Reshaping a helical minibinder against a cyanobacterial ferredoxin domain

The binder covers a surface of loops and one helix on a 2Fe-2S ferredoxin-type domain-containing protein from Cyanophyceae. The loops are rich in glycine and cysteine, and the helix presents hydrophobic side chains beside them.

Target sequence: MNKKLCKISFEQNYPDIHLNKNDNLSEYLTIQNSPILFGCRTGICGTCLVSIKGDIPPPSEEEKEILEIFAPENPQARLACQIQLTNDIEISPLT

Starting binder, 94 residues: NNNMYMRGIKNILVYLARVVGEGAVRDVRRMVDRRRREVESGELTADIVREIFREGYRIMLKNDPRRARRLERIVEAQLAMDDDTLMRFALKMQ

Computed backbone of the complex, before any changes:
């Protein structure tokens, strides 16, 4: 089976990171290797709010409720701890 | 060199204006200014940040109770973060 790595790109100051498909970003991204901060990791607190580009599954209805509060007009807004990593993405913090 | 306390406060106020609403920011700013004189070093602490988030929630509850109820779980999760994570969140907001 071909192990496909997904590339995570950031705007600047951070090298690209490669993770396996479906790896949980919150387990691998740290304050040393990314600009993304994780708090509750349950999709509630908004700490990991990001703008994201990439062909990845849409947010759940529960995530959409949180996003409506934090970023109601931003179709690229996601909670990084809730992302299912299925393709290359470019992410940056919104908070 | 720049006063980290004042930079952190500015970041938090921008965040609160977006989440709570610009109408509530004046009251939160007044409370923050009062707390600044109580902090001997002028240092922003996790306790001050929690107080700011609680005050933002109280103002929202007064002015827009339906939206406040939607925010309750979010605020509780933010207040439950450990000090280091909360401070990084507060200083990173911009």
């Amino acid at each position: 089976m071909n192990k496909k790595l997904c590339k995570i790109s950031f705007e600047q100051n951070y090298p690209d990171i490669h993770l396996n498909k479906n790896d949980n970003l919150s387990e691998y991204l740290t304050i040393q290797n990314s600009p993304i901060l994780f708090g509750c990791r349950t999709g509630i607190c908004g700490t990991c709010l990001v703008s994201i580009k990439g062909d990845i599954p849409p947010p759940s209805e529960e995530e959409k409720e949180i996003l409506e509060i934090f970023a109601p007009e931003n179709p690229q807004a996601r909670l990084a701890c809730q992302i299912q990593l299925t393709n290359d993405i470019e992410i940056s913090p919104l908070t | 060199n720049n006063n980290m306390y004042m930079r952190g406060i500015k970041n938090i106020l921008v965040y609160l204006a977006r989440v709570v609403g610009e109408g509530a920011v004046r009251d939160v700013r007044r409370m923050v200014d009062r707390r600044r004189r109580e902090v001997e070093s002028g240092e922003l602490t996790a306790d001050i940040v929690r107080e700011i988030f609680r005050e933002g929630y109280r103002i929202m509850l007064k002015n827009d109770p339906r939206r406040a109820r939607r925010l309750e779980r979010i605020v509780e999760a933010q207040l439950a973060m450990d000090d280091d994570t909360l401070m990084r969140f507060a200083l990173k907001m911009q």

The loop surface includes target L37 and I44 through C48, while the helix carries I66, I69 and F70. All structures here are computed, and each outcome comes from comparing modelled interfaces rather than from measurement. Every trial edits the binder and is judged against the parent sequence, the best design so far.

Trial 1 is Q78I. The glutamine, on the binder's fourth helix, rests against target C45 and hydrogen bonds to its backbone. The variant is a poorer predicted binder, with no reliable placement on the target. Isoleucine cannot make that bond, which probably matters.

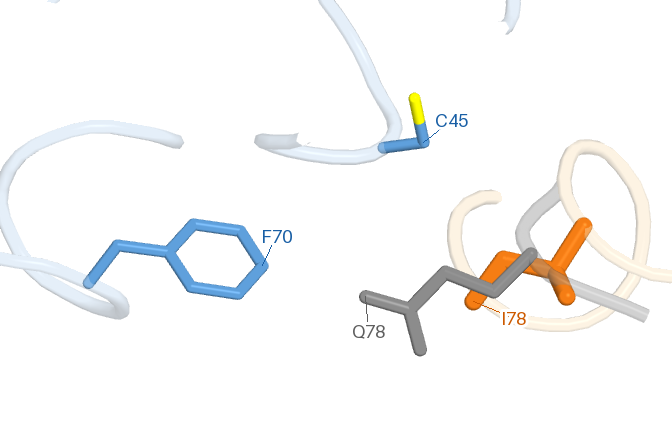
Q78I near target C45 and F70, with the old side chain gray, the new one orange and target residues blue. Throughout, dashed lines are the polar contacts of just the one model drawn; a bond that most other predictions lack is treated as absent in the text.

Trial 2 combines I48T, Q78Y and F89W. Binder I48 has no lasting target contact, Q78 bonds to target C45, and F89, on the fifth helix, lies against target T47. This scores below the parent sequence, and its placement is uncertain. Two larger aromatics may crowd the loop, but neither can be singled out.

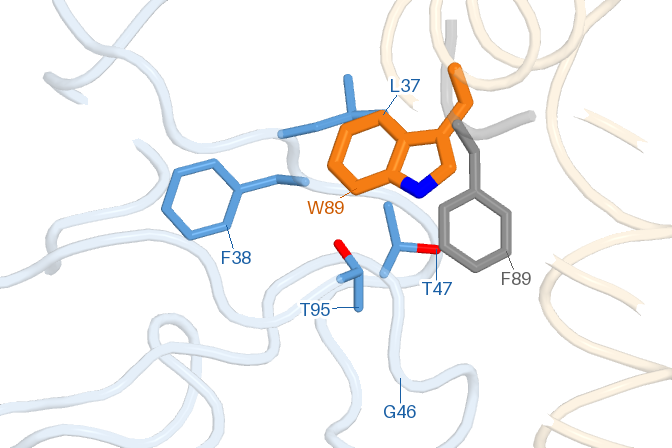
F89W overlaid on the parent's pose, with target L37, F38, G46, T47 and T95.

Trial 3 joins N11R and V39I, both at positions without steady contacts, to F89W, again replacing the ring against target T47. A weaker binder is expected, and the model finds no dependable arrangement. The recurring tryptophan is a suspect, though it is never tested alone.

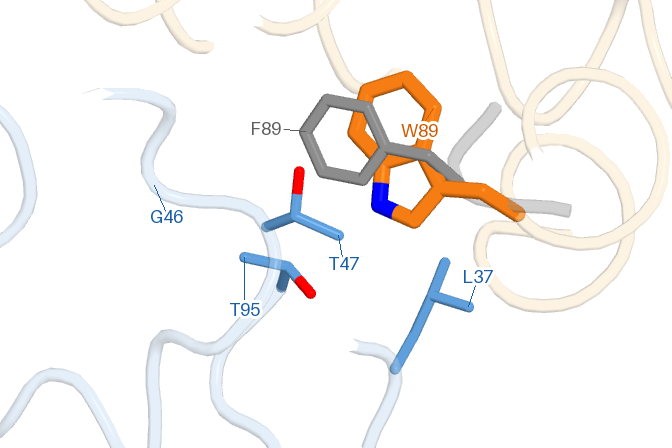
F89W overlaid on the parent's pose, with target L37, G46, T47 and T95.

Trial 4 is R18K, on the first helix, where arginine only grazes target F70, L94 and T95. It scores level with the parent sequence, which stays. Lysine still brushes F70; binder R73 gains contact with target I44, while K92 loses its bond to target P35. A peripheral position seems to accept either positive residue.

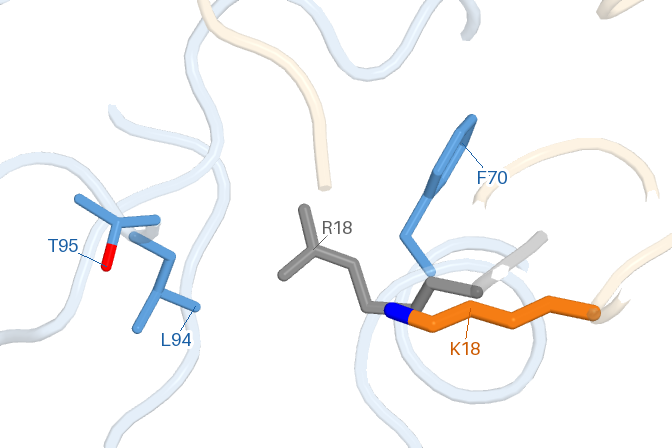
R18K with target F70, L94 and T95.

Trial 5 pairs D84E and R88Q on the fifth helix. D84 has no steady contact, and R88 leans on target I31 and L37. The result is a far better predicted binder and becomes the parent sequence. E84 remains out of contact, and Q88 keeps only L37. Binder F89 now reaches target G46, K92 bonds to the target T47 backbone, and V19 meets target I69, while L71 and I74 lose contacts. The helix may sit better with a shorter, neutral residue at 88, but the two edits share the credit.

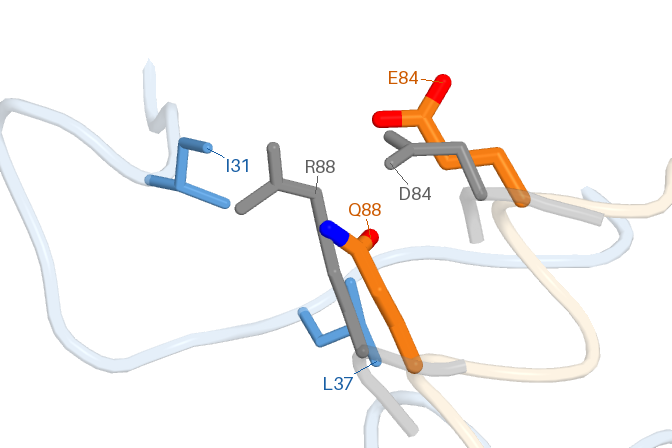
R88Q and D84E with target I31 and L37.

Trial 6 makes E22P, at a second-helix position without steady contact, and Q78H, at the residue bonded to target C45. It scores far below the parent sequence and yields no trustworthy complex. Proline may disturb its helix, so this says little about histidine alone.

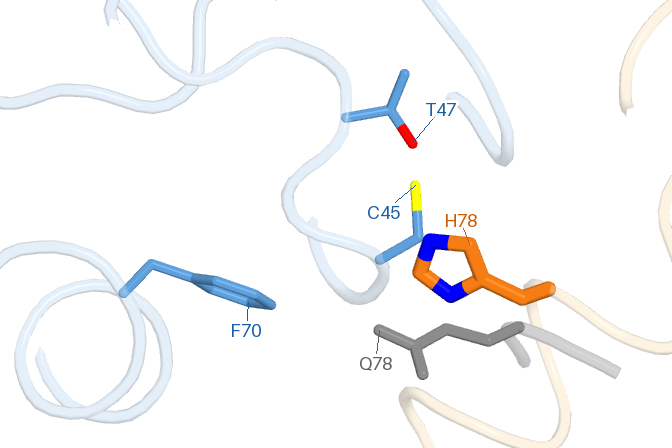
Q78H with target C45, T47 and F70.

Trial 7 is F89L, replacing the ring that covers target G46 and T47. Predicted binding is much weaker, with no settled pose. Glycine leaves the backbone exposed, and a flat ring probably covers it better than branched leucine.

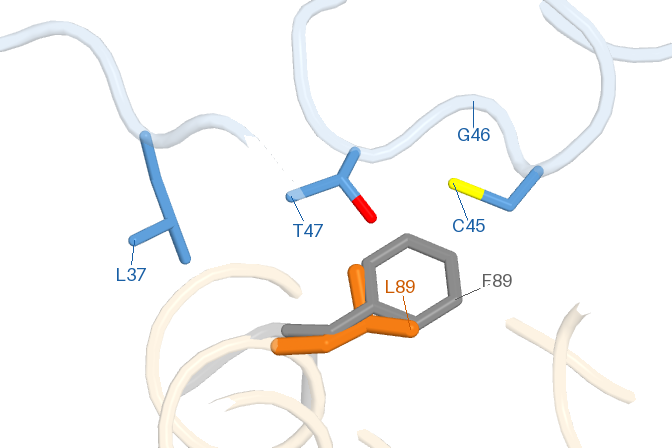
F89L with target L37, C45, G46 and T47.

Trial 8 combines Q88S and K92N. Q88 touches target L37, while K92 lies along target T47 and bonds to the backbones of T47 and L49. The pair is a much poorer predicted binder. Serine retains L37, but asparagine only skims target L37 and T95. It is probably too short to reach lysine's partners, although serine may also contribute.

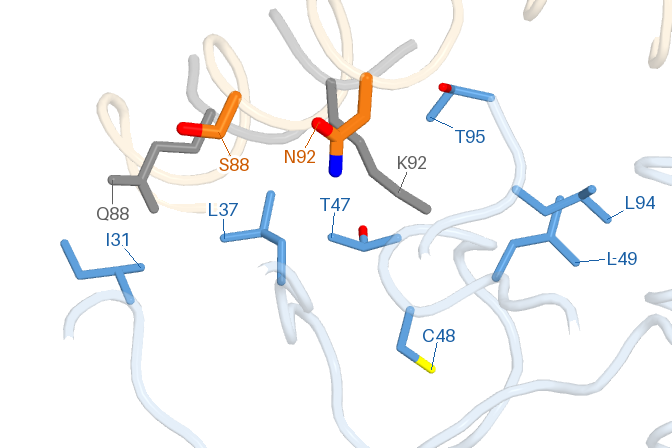
K92N and Q88S with target I31, L37, T47, C48, L49, L94 and T95.

Trial 9 is Q88E, at the glutamine against target L37. The variant scores far below the parent sequence and cannot be placed with confidence. Since the shapes are nearly identical, charge is the likely cause, perhaps unwelcome beside the leucine or near binder E84.

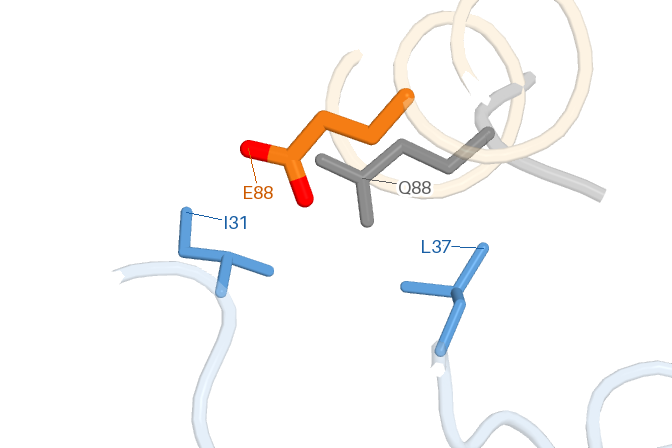
Q88E with target I31 and L37.

Trial 10 is M93V, near the end of the fifth helix, where methionine just brushes target F70. A much weaker binder is expected, and its position on the target is unresolved. So faint a contact does not explain the loss.

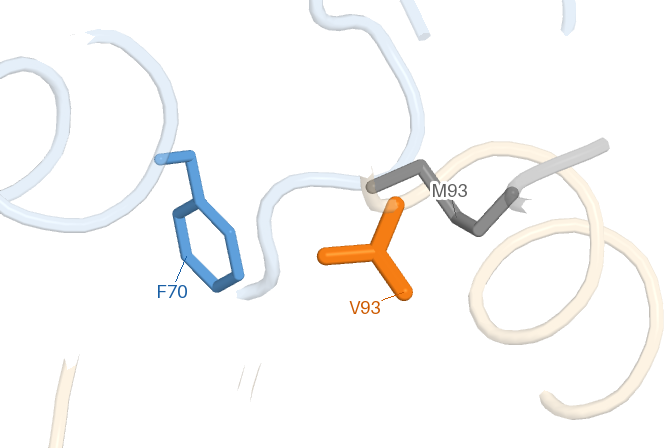
M93V overlaid on the parent's pose, with target F70.

Trial 11 is K92T, removing the amine bonded to target T47 and L49. It scores below the parent sequence. Threonine makes only glancing contacts with target L37, T47 and T95, and binder F89 loses target G46. This single edit suggests that lysine's reach to the backbone helps hold the helix in place.

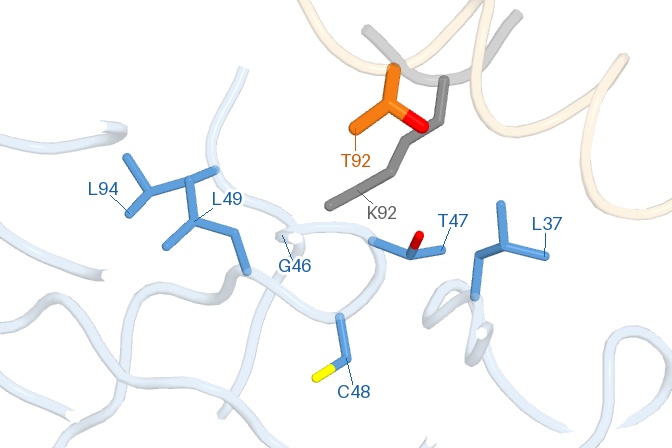
K92T with target L37, G46, T47, C48, L49 and L94.

Trial 12 is Y15W, on the first helix, where tyrosine sits against target I69 and F70. This is a far poorer predicted binder, lacking a convincing pose. The larger ring system may not fit beside the target helix.

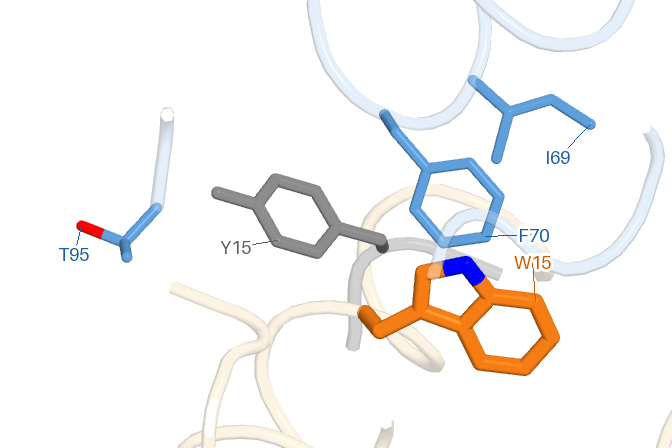
Y15W overlaid on the parent's pose, with target I69, F70 and T95.

Trial 13 is Y15K, replacing the same ring against target I69 and F70. It is expected to be a stronger binder and is carried forward. Lysine lies along F70 and bonds to its backbone. Binder I74, A77 and M81 also gain contacts with target F70, C45 and T47, respectively. A slender chain apparently supplies both a nonpolar surface and a well-placed donor.

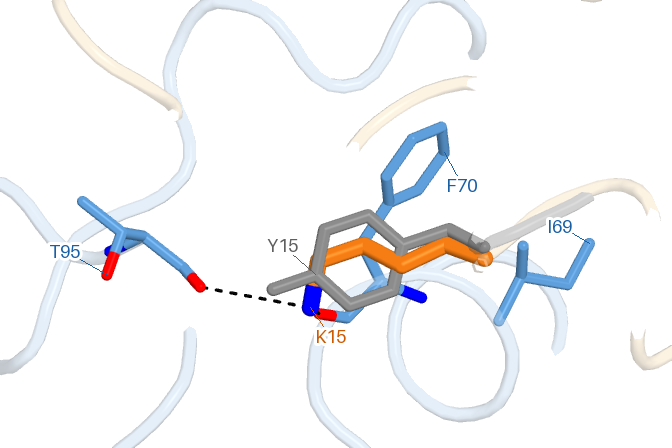
Y15K with target I69, F70 and T95.

Trial 14 brings together N3H, K15R and Q78H. N3 has no steady contact, K15 bonds to target F70, and Q78 to target C45. The variant scores above the parent sequence and replaces it. H3 stays clear of the target, H78 preserves the C45 bond, and R15 bonds to the backbones of both F70 and target T95. Binder R73 gains target I44, while A77 and M81 lose their recent contacts. Arginine's extra donors may help, though no edit is isolated. Histidine's acceptability here casts suspicion on the proline in trial 6.

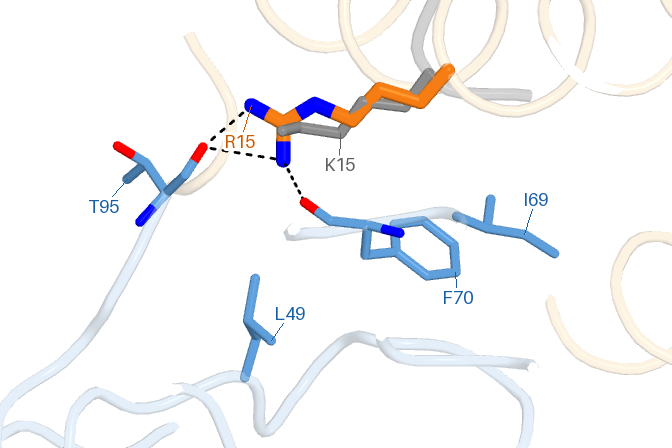
K15R with target L49, I69, F70 and T95.

Trial 15 makes R15V, R73K and Q88M. R15 bridges target F70 and T95, R73 rests on target I44, and Q88 on target L37. The combination is a much poorer predicted binder. K73 and M88 keep those partners, and valine touches target I69 and F70 without hydrogen bonding. Binder F89 and M93 lose target G46 and T95, respectively. The missing bonds at 15 are a plausible, unproven cause.

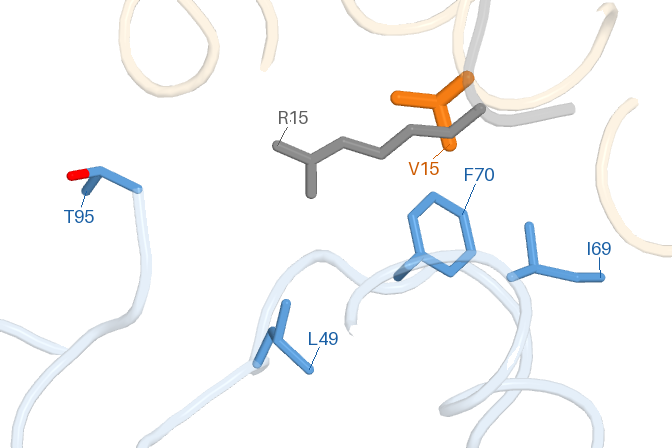
R15V with target L49, I69, F70 and T95.

Trial 16 combines R73A, Q88E and K92N. R73 and Q88 contact target I44 and L37, and K92 now bonds to the backbones of target T47, L49 and L94. It scores far below the parent sequence. A73 and E88 hardly reach their partners, N92 rests on target T95 without lysine's bonds, and binder R15 loses its T95 bond. Several losses probably add up.

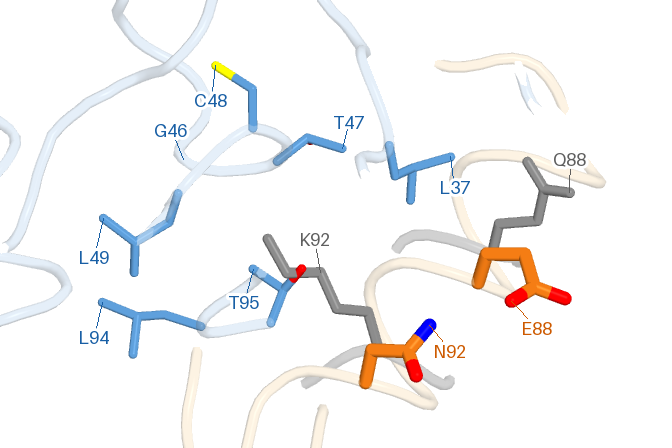
K92N and Q88E with target L37, G46, T47, C48, L49, L94 and T95.

Trial 17 is I12L, on the first helix, where isoleucine scarcely touches target F70. This variant is expected to be a much weaker binder. Leucine presses on F70, but binder R73, I74 and M93 lose target I44, F70 and T95, respectively. One closer contact may displace several others.

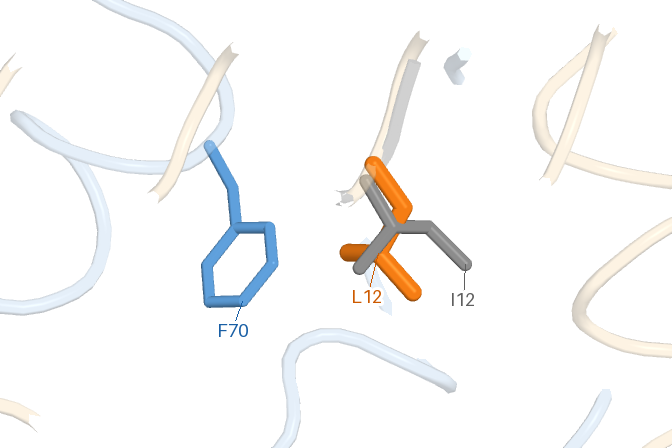
I12L with target F70.

The best design comes from trial 14 and carries N3H, Y15R, Q78H, D84E and R88Q. It is a far better predicted binder than the start, with a confidently modelled interface.

Final sequence: NNHMYMRGIKNILVRLARVVGEGAVRDVRRMVDRRRREVESGELTADIVREIFREGYRIMLKNDPRRARRLERIVEAHLAMDDETLMQFALKMQ

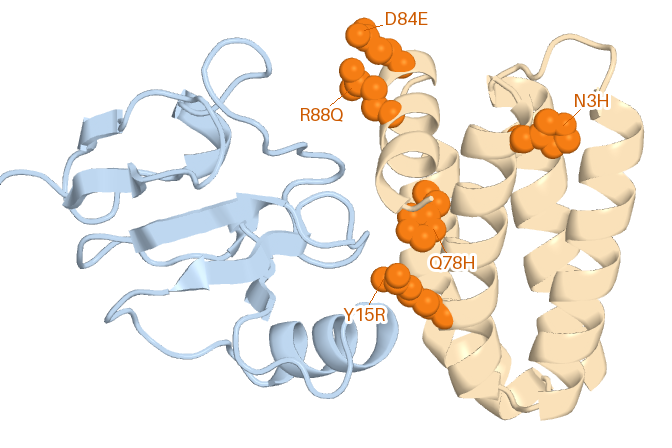
The final complex, with the target pale blue, the binder pale orange and side chains that differ from the start as orange spheres.

The predictions favor side chains that hydrogen bond to this target's exposed backbone: arginine or lysine at binder position 15 for target F70, histidine or glutamine at 78 for target C45, and lysine at 92 for target T47, L49 and L94. They also favor phenylalanine at 89 over target G46 and T47, and neutral glutamine at 88 beside target L37. Binder V19, R73, I74, A77, M81 and M93 complete the packing. The models argue against shortening 92, placing negative charge at 88, and using tryptophan at 15, isoleucine at 78 or leucine at 89. Even conservative-looking changes to binder I12 and M93 are best avoided.